Designing a nanobody against acyl carrier protein

Acyl carrier protein is a small, acidic protein that carries growing fatty acid chains. The site here was a mostly helical surface, with hydrophobic side chains set among glutamates and aspartates.

Target: MAVNKEDVLAQVIRSIKELSYHHIGDKLNVEDPSKLTINDDLWFDELDRIELIMELEEHYEIEIDDEKVEAAVTVGDVVNLVEKLVNELG

Starting nanobody: QVQLVESGGGLVQPGGSLRLSCAASGFTIDKYTLGWFRQDPGKEREFVAALLWKYGFPAYADSVKGRFTISRDNAKNTLYLQMNNPKPEDTAVYYCARNPRGRRVRLAPAYPYWGQGTQVTVSS

Predicted starting complex, target first:
Amino acid sequence: MAVNKEDVLAQVIRSIKELSYHHIGDKLNVEDPSKLTINDDLWFDELDRIELIMELEEHYEIEIDDEKVEAAVTVGDVVNLVEKLVNELG
Amino acid sequence: QVQLVESGGGLVQPGGSLRLSCAASGFTIDKYTLGWFRQDPGKEREFVAALLWKYGFPAYADSVKGRFTISRDNAKNTLYLQMNNPKPEDTAVYYCARNPRGRRVRLAPAYPYWGQGTQVTVSS
Repeated sequence: MAVNKEDVLAQVIRSIKELSYHHIGDKLNVEDPSKLTINDDLWFDELDRIELIMELEEHYEIEIDDEKVEAAVTVGDVVNLVEKLVNELG
Repeated sequence: QVQLVESGGGLVQPGGSLRLSCAASGFTIDKYTLGWFRQDPGKEREFVAALLWKYGFPAYADSVKGRFTISRDNAKNTLYLQMNNPKPEDTAVYYCARNPRGRRVRLAPAYPYWGQGTQVTVSS
């Protein structure tokens, strides 16, 4: 049941690519994508963020509170949130 | 069986208002993401608004933000689109649709279930 951050990051990146309405491969091709901001760097608006969270809830079979979703600024914040929740259920 | 039936269309003057209804049967609307799309003849269906099942989050096309409001009445199993300050470019057939997955809600292919549409005409 436990996951590591590298695997969670890979899944978050896949979900971002699937949900984006733009070609964002160039934006994701950086040394550390976990530092990318969801709004400014990836151009995700509030709807896009909610869709990302819903995708991850389905994938990992977890529930993520909307208050925690609003607090996530970077890709890394989302990764940390998912890792914590999955490991707490494990 | 899933059914969506739009009503409330008609002729409206610019600056007026009109409320579209979408009566749903075969499912409960608070469990699904629902959307409104519109279509001019010969064009693809255009996203107008969606109401996500999670949190009841409303999403709008930029062209209608601040003028249109999506809502639902769970007791009547009905989705609404309140159209305030309509413009001639809002003239179209309006469709209600259901997106069972709740993803990519701005894209018509994400919606396998559609109503038959209701015509809205905004006079000049």

All structures and changes in binding were predicted by computer, and none was checked by measurement. Numbering is sequential along each chain, and residues belong to the nanobody unless marked as the target's. The nanobody bound in the model through its CDR2 and CDR3 loops. The baseline means the best design so far.

Trial 1 made Tyr55Val/Gly56Asn in CDR2. Tyr55 had touched target Ile50 and Asp66 and hydrogen-bonded to the target's Ile64 backbone; Gly56 had no steady contact. The variant came out ahead in the prediction and became the baseline. Val55 met target Met54, Asn56 found no partner, and Trp53 and Lys54 lost contacts, so the interface offered no clear explanation.

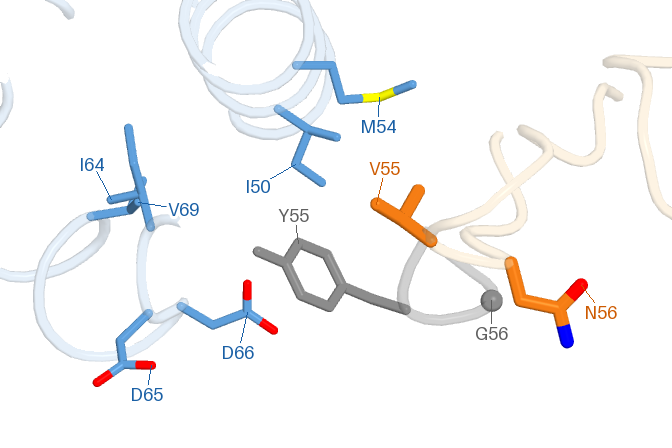
Tyr55Val/Gly56Asn near target Ile50, Met54 and Asp66, with old side chains gray, new ones orange and target residues blue. Throughout, dashed lines are the polar contacts of just the one model drawn; a bond that most other predictions lack is treated as absent in the text.

Trial 2 was Leu52Val/Ala59Tyr/Arg101Phe. Leu52 and Ala59 had rested on target Leu47, and Arg101 in CDR3 had formed a salt bridge with target Glu55. The predicted loss was large, with no reliable pose. Reshaping the fit around target Leu47 or removing the charge could have been responsible.

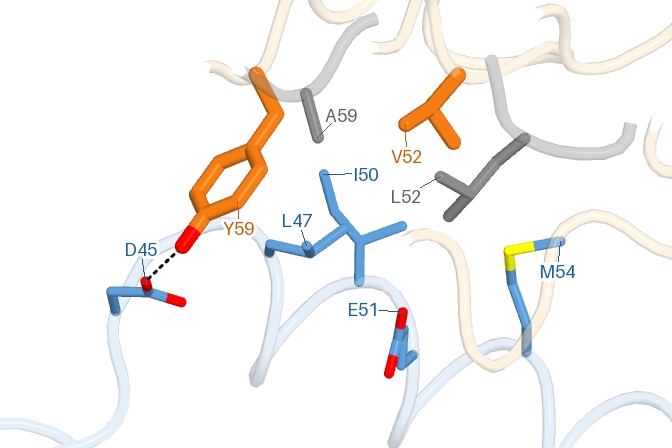
Leu52Val/Ala59Tyr beside target Leu47 and Ile50.

In trial 3, Arg104Ala/Leu107Ala shortened two CDR3 residues. Arg104 had hydrogen-bonded to the target's Glu18 and Ser20 backbone, and Leu107 had lain against target Tyr21. The pair was predicted to impair binding severely. No dependable complex emerged, perhaps because both side-chain contacts went at once.

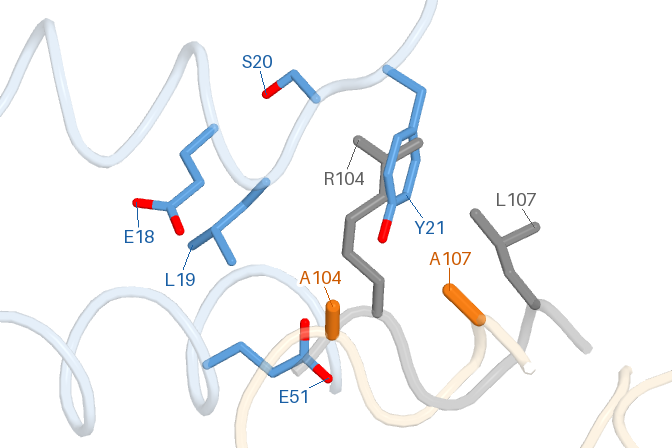
Arg104Ala/Leu107Ala near target Glu18, Ser20 and Tyr21.

Trial 4, Ala59Met/Arg103Trp/Arg106Leu, replaced a contact with target Leu47 and two charged residues. Arg103 had paired with target Glu55 and Glu58, and Arg106 with target Asp45 and Asp48. It fell far behind in the prediction, without a settled pose. Removing two positive charges probably suited this acidic surface poorly.

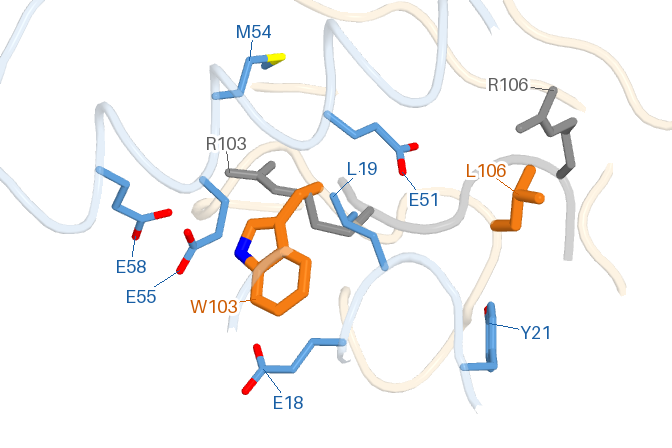
Arg103Trp/Arg106Leu near target Tyr21, Glu55 and Glu58.

Trial 5 introduced Trp53Tyr/Arg103Glu/Val105Tyr. Trp53 had grazed target Met54, Arg103 had held its salt bridges, and Val105 had sat on target Leu47. A large loss was predicted, and the pose was uncertain. Glu103 may have repelled the target's glutamates, and Tyr105 may have been too bulky.

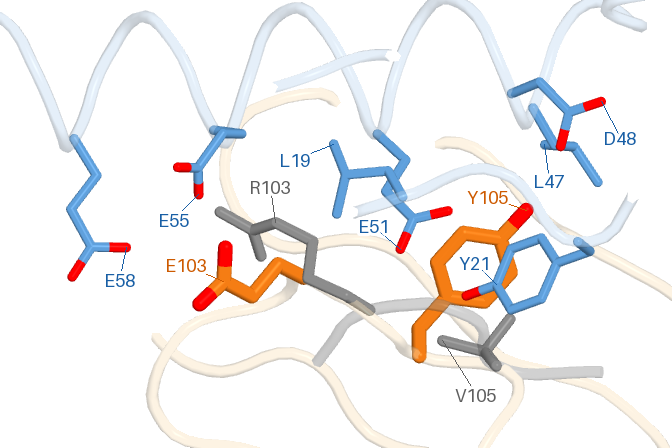
Arg103Glu/Val105Tyr near target Leu47, Glu55 and Glu58.

Trial 6, Arg101Phe/Arg104Asn, replaced the arginines that reached target Glu55 and the target's Glu18 and Ser20 backbone. It came out far behind in the prediction and could not be placed reliably. Reduced positive charge was again a plausible cause.

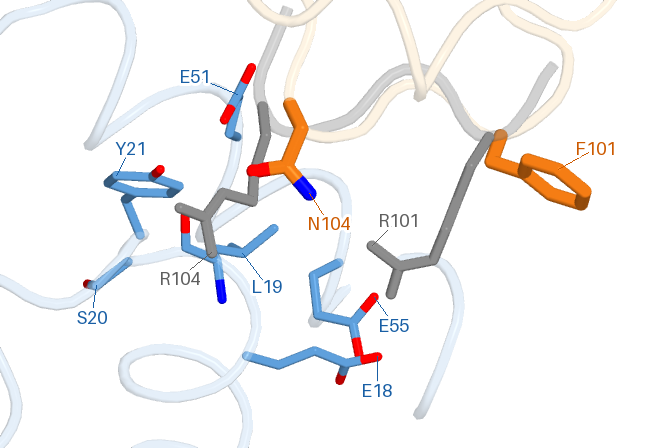
Arg101Phe/Arg104Asn near target Glu18, Ser20 and Glu55.

Trial 7 combined Arg101Tyr/Gly102Lys/Val105Ile. Arg101 had paired with target Glu55, Gly102 had brushed target Glu51, and Val105 had touched target Leu47. Predicted binding dropped sharply, leaving no trustworthy pose. Net charge was unchanged, so crowding or the lost salt bridge seemed likelier explanations.

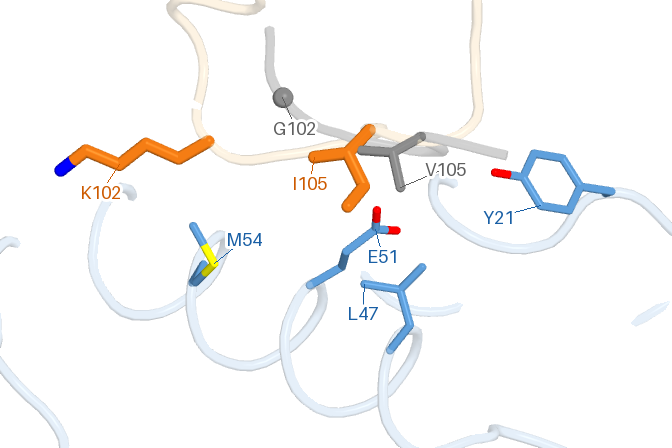
Gly102Lys/Val105Ile near target Leu47 and Glu51.

Trial 8 made Trp53Arg/Phe57Tyr/Arg103Tyr. Trp53 had only skimmed target Met54, Phe57 had covered target Glu46, Leu47 and Ile50, and Arg103 had bridged to target Glu55 and Glu58. The set was predicted to improve binding and became the baseline. Arg53 packed against target Met54, Tyr57 kept the same partners, and Lys54 gained packing. Tyr103 lay across target Leu19, Glu51, Met54 and Glu55 and hydrogen-bonded to target Glu58. Broader packing at unchanged net charge may have helped, though no change was isolated.

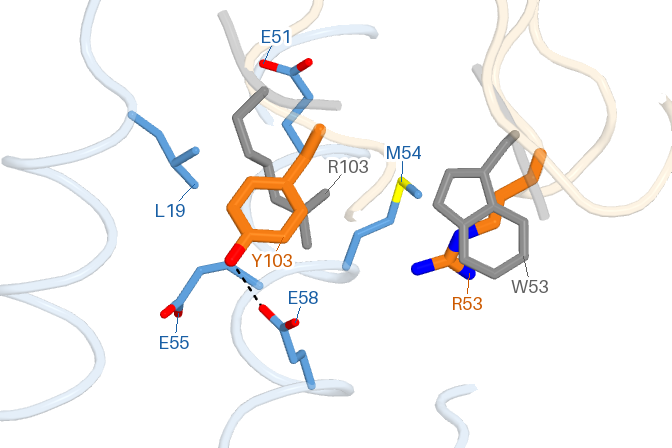
Trp53Arg/Arg103Tyr near target Leu19, Met54 and Glu58.

Trial 9 was Gly102His/Tyr103Arg/Leu107Asn. Gly102 had lightly touched target Met54, Tyr103 had spread over it and its neighbors, and Leu107 had met target Tyr21. A heavy predicted loss followed, with no convincing pose. Arg103 had been tolerated earlier, so the other changes were suspects, including a second enlargement of Gly102.

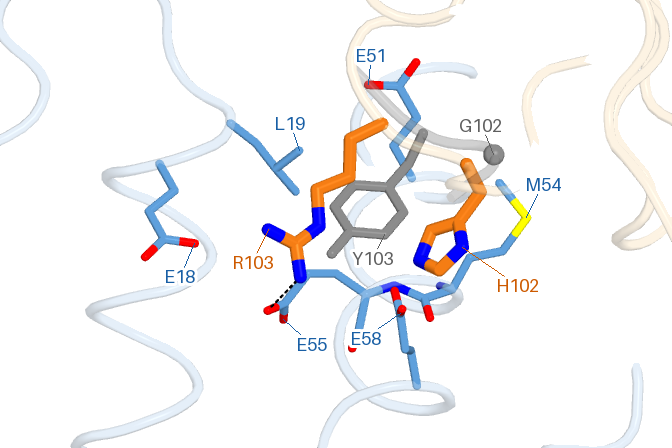
Gly102His/Tyr103Arg near target Met54, Glu55 and Glu58.

Trial 10 made Lys54Val/Val55Ala/Tyr57Leu. Lys54 had formed salt bridges with target Glu57 and Asp66, Val55 had touched target Asp66, and Tyr57 had covered target Leu47 and Ile50. The variant came out far behind in the prediction and lacked a firm pose. It had probably surrendered both charge pairing and packing area.

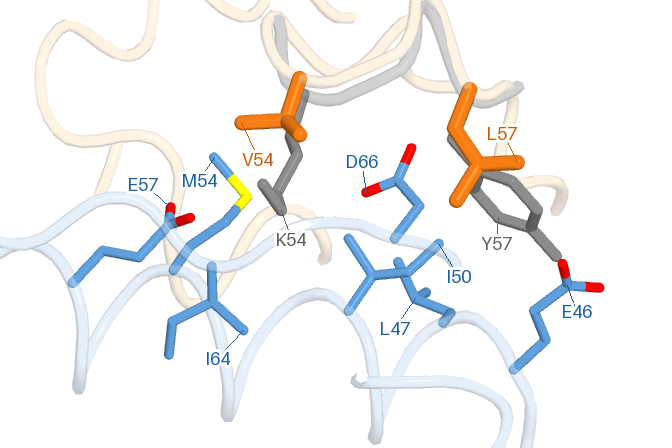
Lys54Val/Tyr57Leu laid onto the baseline pose, near target Ile50, Glu57 and Asp66.

Trial 11, Arg53Lys/Arg104Leu/Leu107Asp, altered residues resting on target Met54, Glu18 and Tyr21, respectively. The prediction was about level, and the baseline stayed. Lys53 still met target Met54, Leu104 packed on target Leu19 and kept the backbone hydrogen bond to target Glu51, and Asp107 hardly reached target Tyr21. Neither Arg104 nor Leu107 appeared essential here.

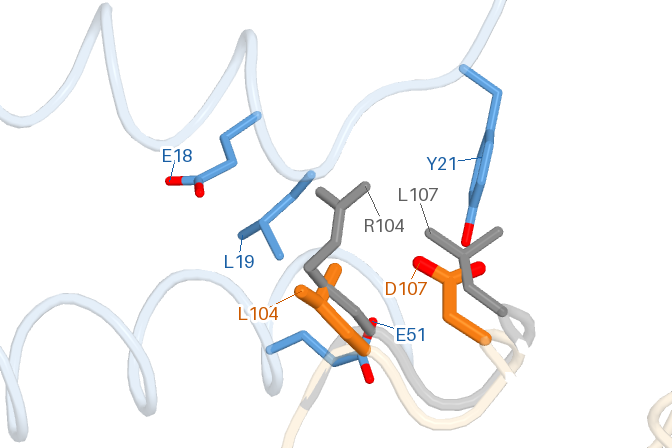
Arg104Leu/Leu107Asp near target Leu19, Tyr21 and Glu51.

Trial 12 tested Leu52Arg/Val105Leu/Leu107Tyr. Leu52 and Val105 had flanked target Leu47, and Leu107 had touched target Tyr21. These changes were predicted to impair binding greatly, and no credible pose resulted. A charge and extra bulk probably fitted poorly against target Leu47.

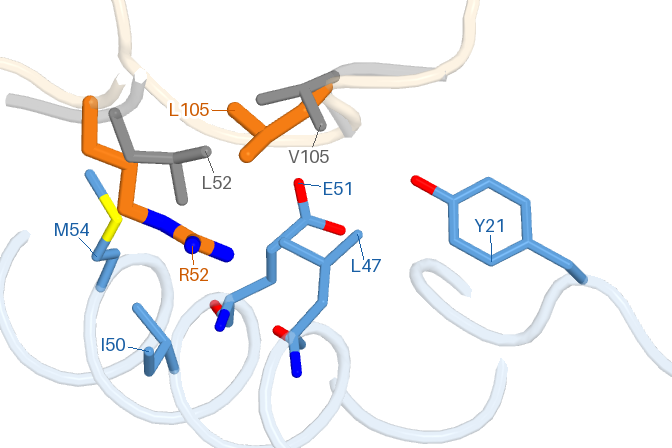
Leu52Arg/Val105Leu laid onto the baseline pose, near target Leu47 and Ile50.

Trial 13 made Leu107Pro/Pro109Ala/Ala110Ser in CDR3, where only Leu107 had a steady partner, target Tyr21. It gave a predicted gain and became the baseline. None of the new residues steadily touched the target. Instead, Leu52 added packing on target Ile50 and Met54, and Arg53 formed a salt bridge with target Glu57, while Tyr103 and Arg104 each lost a hydrogen bond. Moving the proline may have reshaped the loop and let CDR2 settle closer.

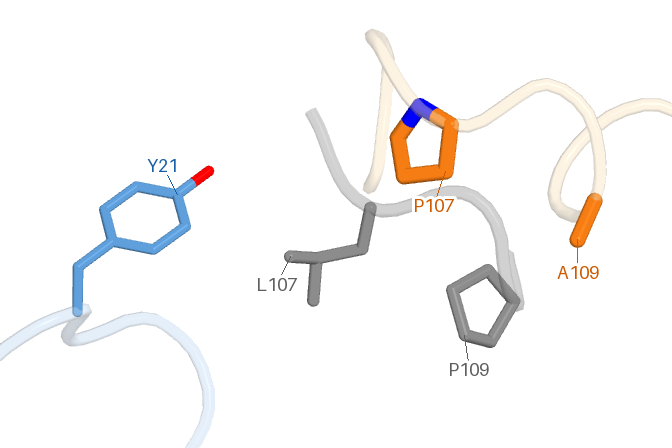
Leu107Pro/Pro109Ala near target Tyr21.

Trial 14, Ile29Phe/Pro112Asp, changed a CDR1 and a CDR3 residue, neither in steady contact. It came out behind in the prediction. The replacements also stayed clear of the target, but the new Leu52 and Arg53 contacts vanished and the two hydrogen bonds returned. This suggested an indirect effect, with those CDR2 contacts worth more than the bonds.

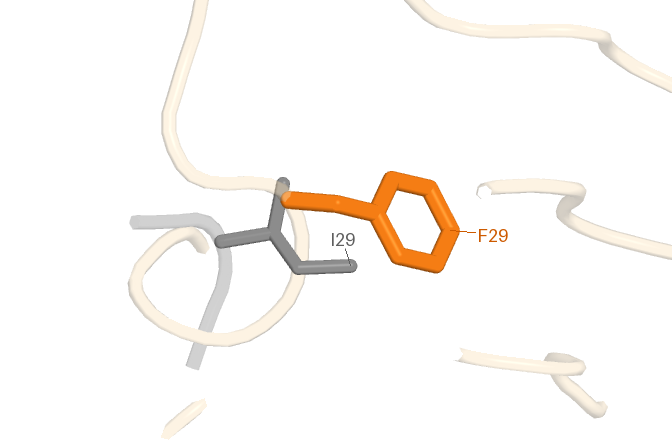
Ile29Phe, with no target residue close enough to draw.

Trial 15 was Tyr57Ser/Tyr103Gly/Val105Thr. Tyr57 had covered target Glu46, Leu47 and Ile50; Tyr103, target Leu19, Met54 and Glu55; and Val105, target Leu47 and Glu51. The result was a predicted loss. Ser57 scarcely reached target Ile50, the Gly103 backbone hydrogen-bonded to target Glu55, and Thr105 left target Leu47 while adding a hydrogen bond to target Glu51. Polar bonds apparently could not replace the lost packing.

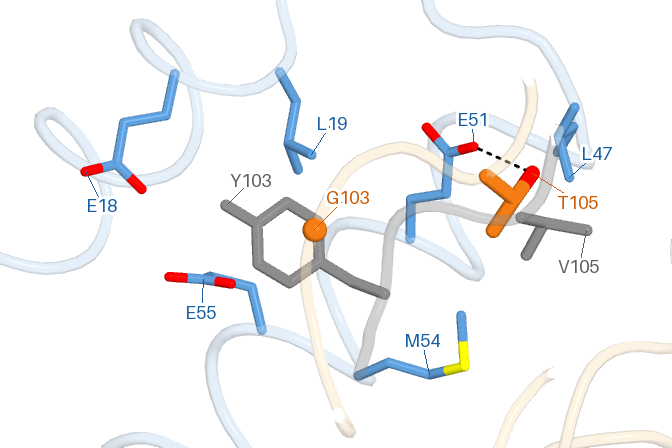
Tyr103Gly/Val105Thr near target Leu47, Glu51 and Glu55.

Trial 16 made Lys54Glu/Arg106Lys. Lys54 had paired with target Glu57 and Asp66 and hydrogen-bonded to the target's Ile64 backbone, while Arg106 had leaned on target Leu47. The predicted loss was steep, with no dependable pose. Repulsion between Glu54 and the target's two carboxylates was the likeliest cause.

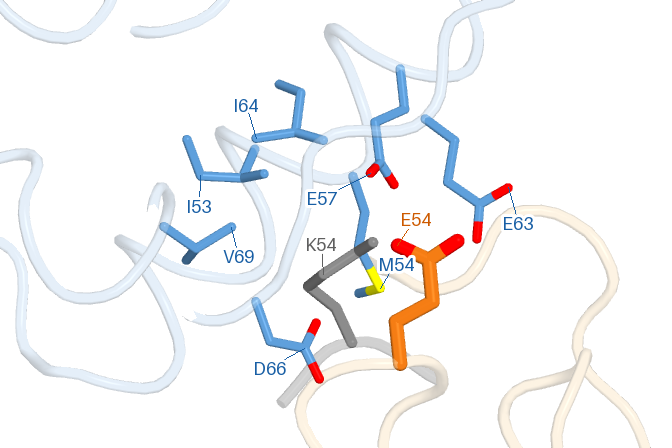
Lys54Glu laid onto the baseline pose, near target Glu57, Ile64 and Asp66.

Trial 17, Lys54Tyr/Val55Asn/Arg106Phe, replaced that same lysine, a valine touching target Asp66 and Val69, and the arginine on target Leu47. It landed far behind in the prediction, its pose unresolved. Aromatic rings probably could not stand in for the two positive charges.

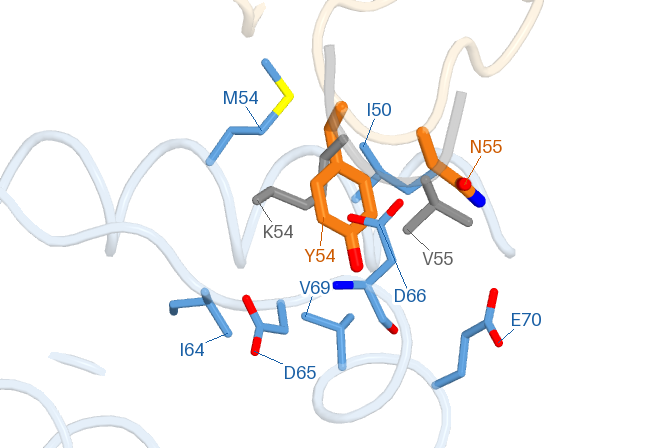
Lys54Tyr/Val55Asn near target Ile64, Asp66 and Val69.

Trial 18 made Arg53Lys/Arg104Leu/Ala109Glu. Arg53 had bridged to target Glu57, Arg104 had hydrogen-bonded to the target's Glu18 backbone, and Ala109 had no steady partner. The set was predicted to impair binding badly. Lys53 lacked the salt bridge, Leu104 met target Leu19, Glu109 made no steady contact, and other CDR2 contacts weakened. The first two changes had been tolerated in trial 11, so either the altered baseline depended more on those arginines or Glu109 was harmful.

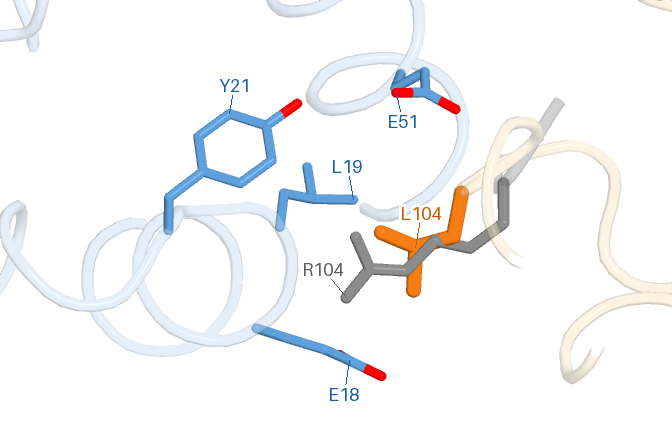
Arg104Leu near target Glu18, Leu19 and Glu51.

Trial 19 was Arg53Ile/Val55Thr/Tyr57Ile. Arg53 had engaged target Met54 and Glu57; Val55, target Asp66 and Val69; and Tyr57, target Glu46, Leu47 and Ile50. A large loss was predicted, and no reliable pose was found. Losing a salt bridge and an aromatic ring together may have been too costly.

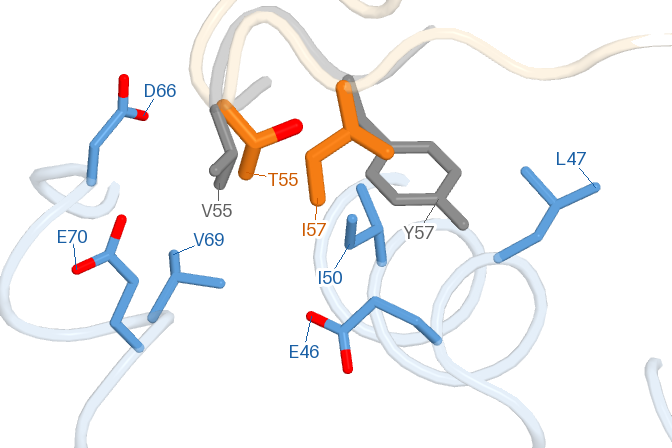
Val55Thr/Tyr57Ile laid onto the baseline pose, near target Leu47, Ile50 and Val69.

The best design came from trial 13 and carried Trp53Arg/Tyr55Val/Gly56Asn/Phe57Tyr/Arg103Tyr/Leu107Pro/Pro109Ala/Ala110Ser. It came out far ahead of the start in the prediction, with moderate confidence in its interface.

Final nanobody: QVQLVESGGGLVQPGGSLRLSCAASGFTIDKYTLGWFRQDPGKEREFVAALLRKVNYPAYADSVKGRFTISRDNAKNTLYLQMNNPKPEDTAVYYCARNPRGYRVRPAASYPYWGQGTQVTVSS

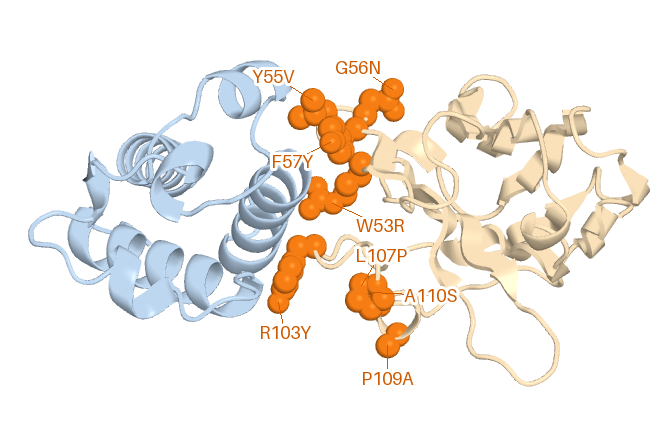
The final complex, with the target pale blue, the nanobody pale orange and side chains differing from the start as orange spheres.

The predictions favored covering the target's hydrophobic Leu47, Ile50 and Met54 while pairing positive charges with the acids around them. Leu52, Ala59, Val105 and an aromatic residue at 57 supplied much of the packing, with Val55 on target Val69 and Tyr103 across target Leu19 and Met54. Arg53 and Lys54 paired with target Glu57, and Lys54 also with target Asp66. The Val105 backbone bonded to target Glu51, while Arg104 and Arg106 reached target Glu18 and Leu47. Position 107 needed no direct contact.

The predictions argued against replacing Lys54, Arg101 or Arg106, enlarging Gly102 or Val105, dropping the ring at 57, and facing target acids with more acids. Because every trial combined changes, these preferences remained inferences about individual positions.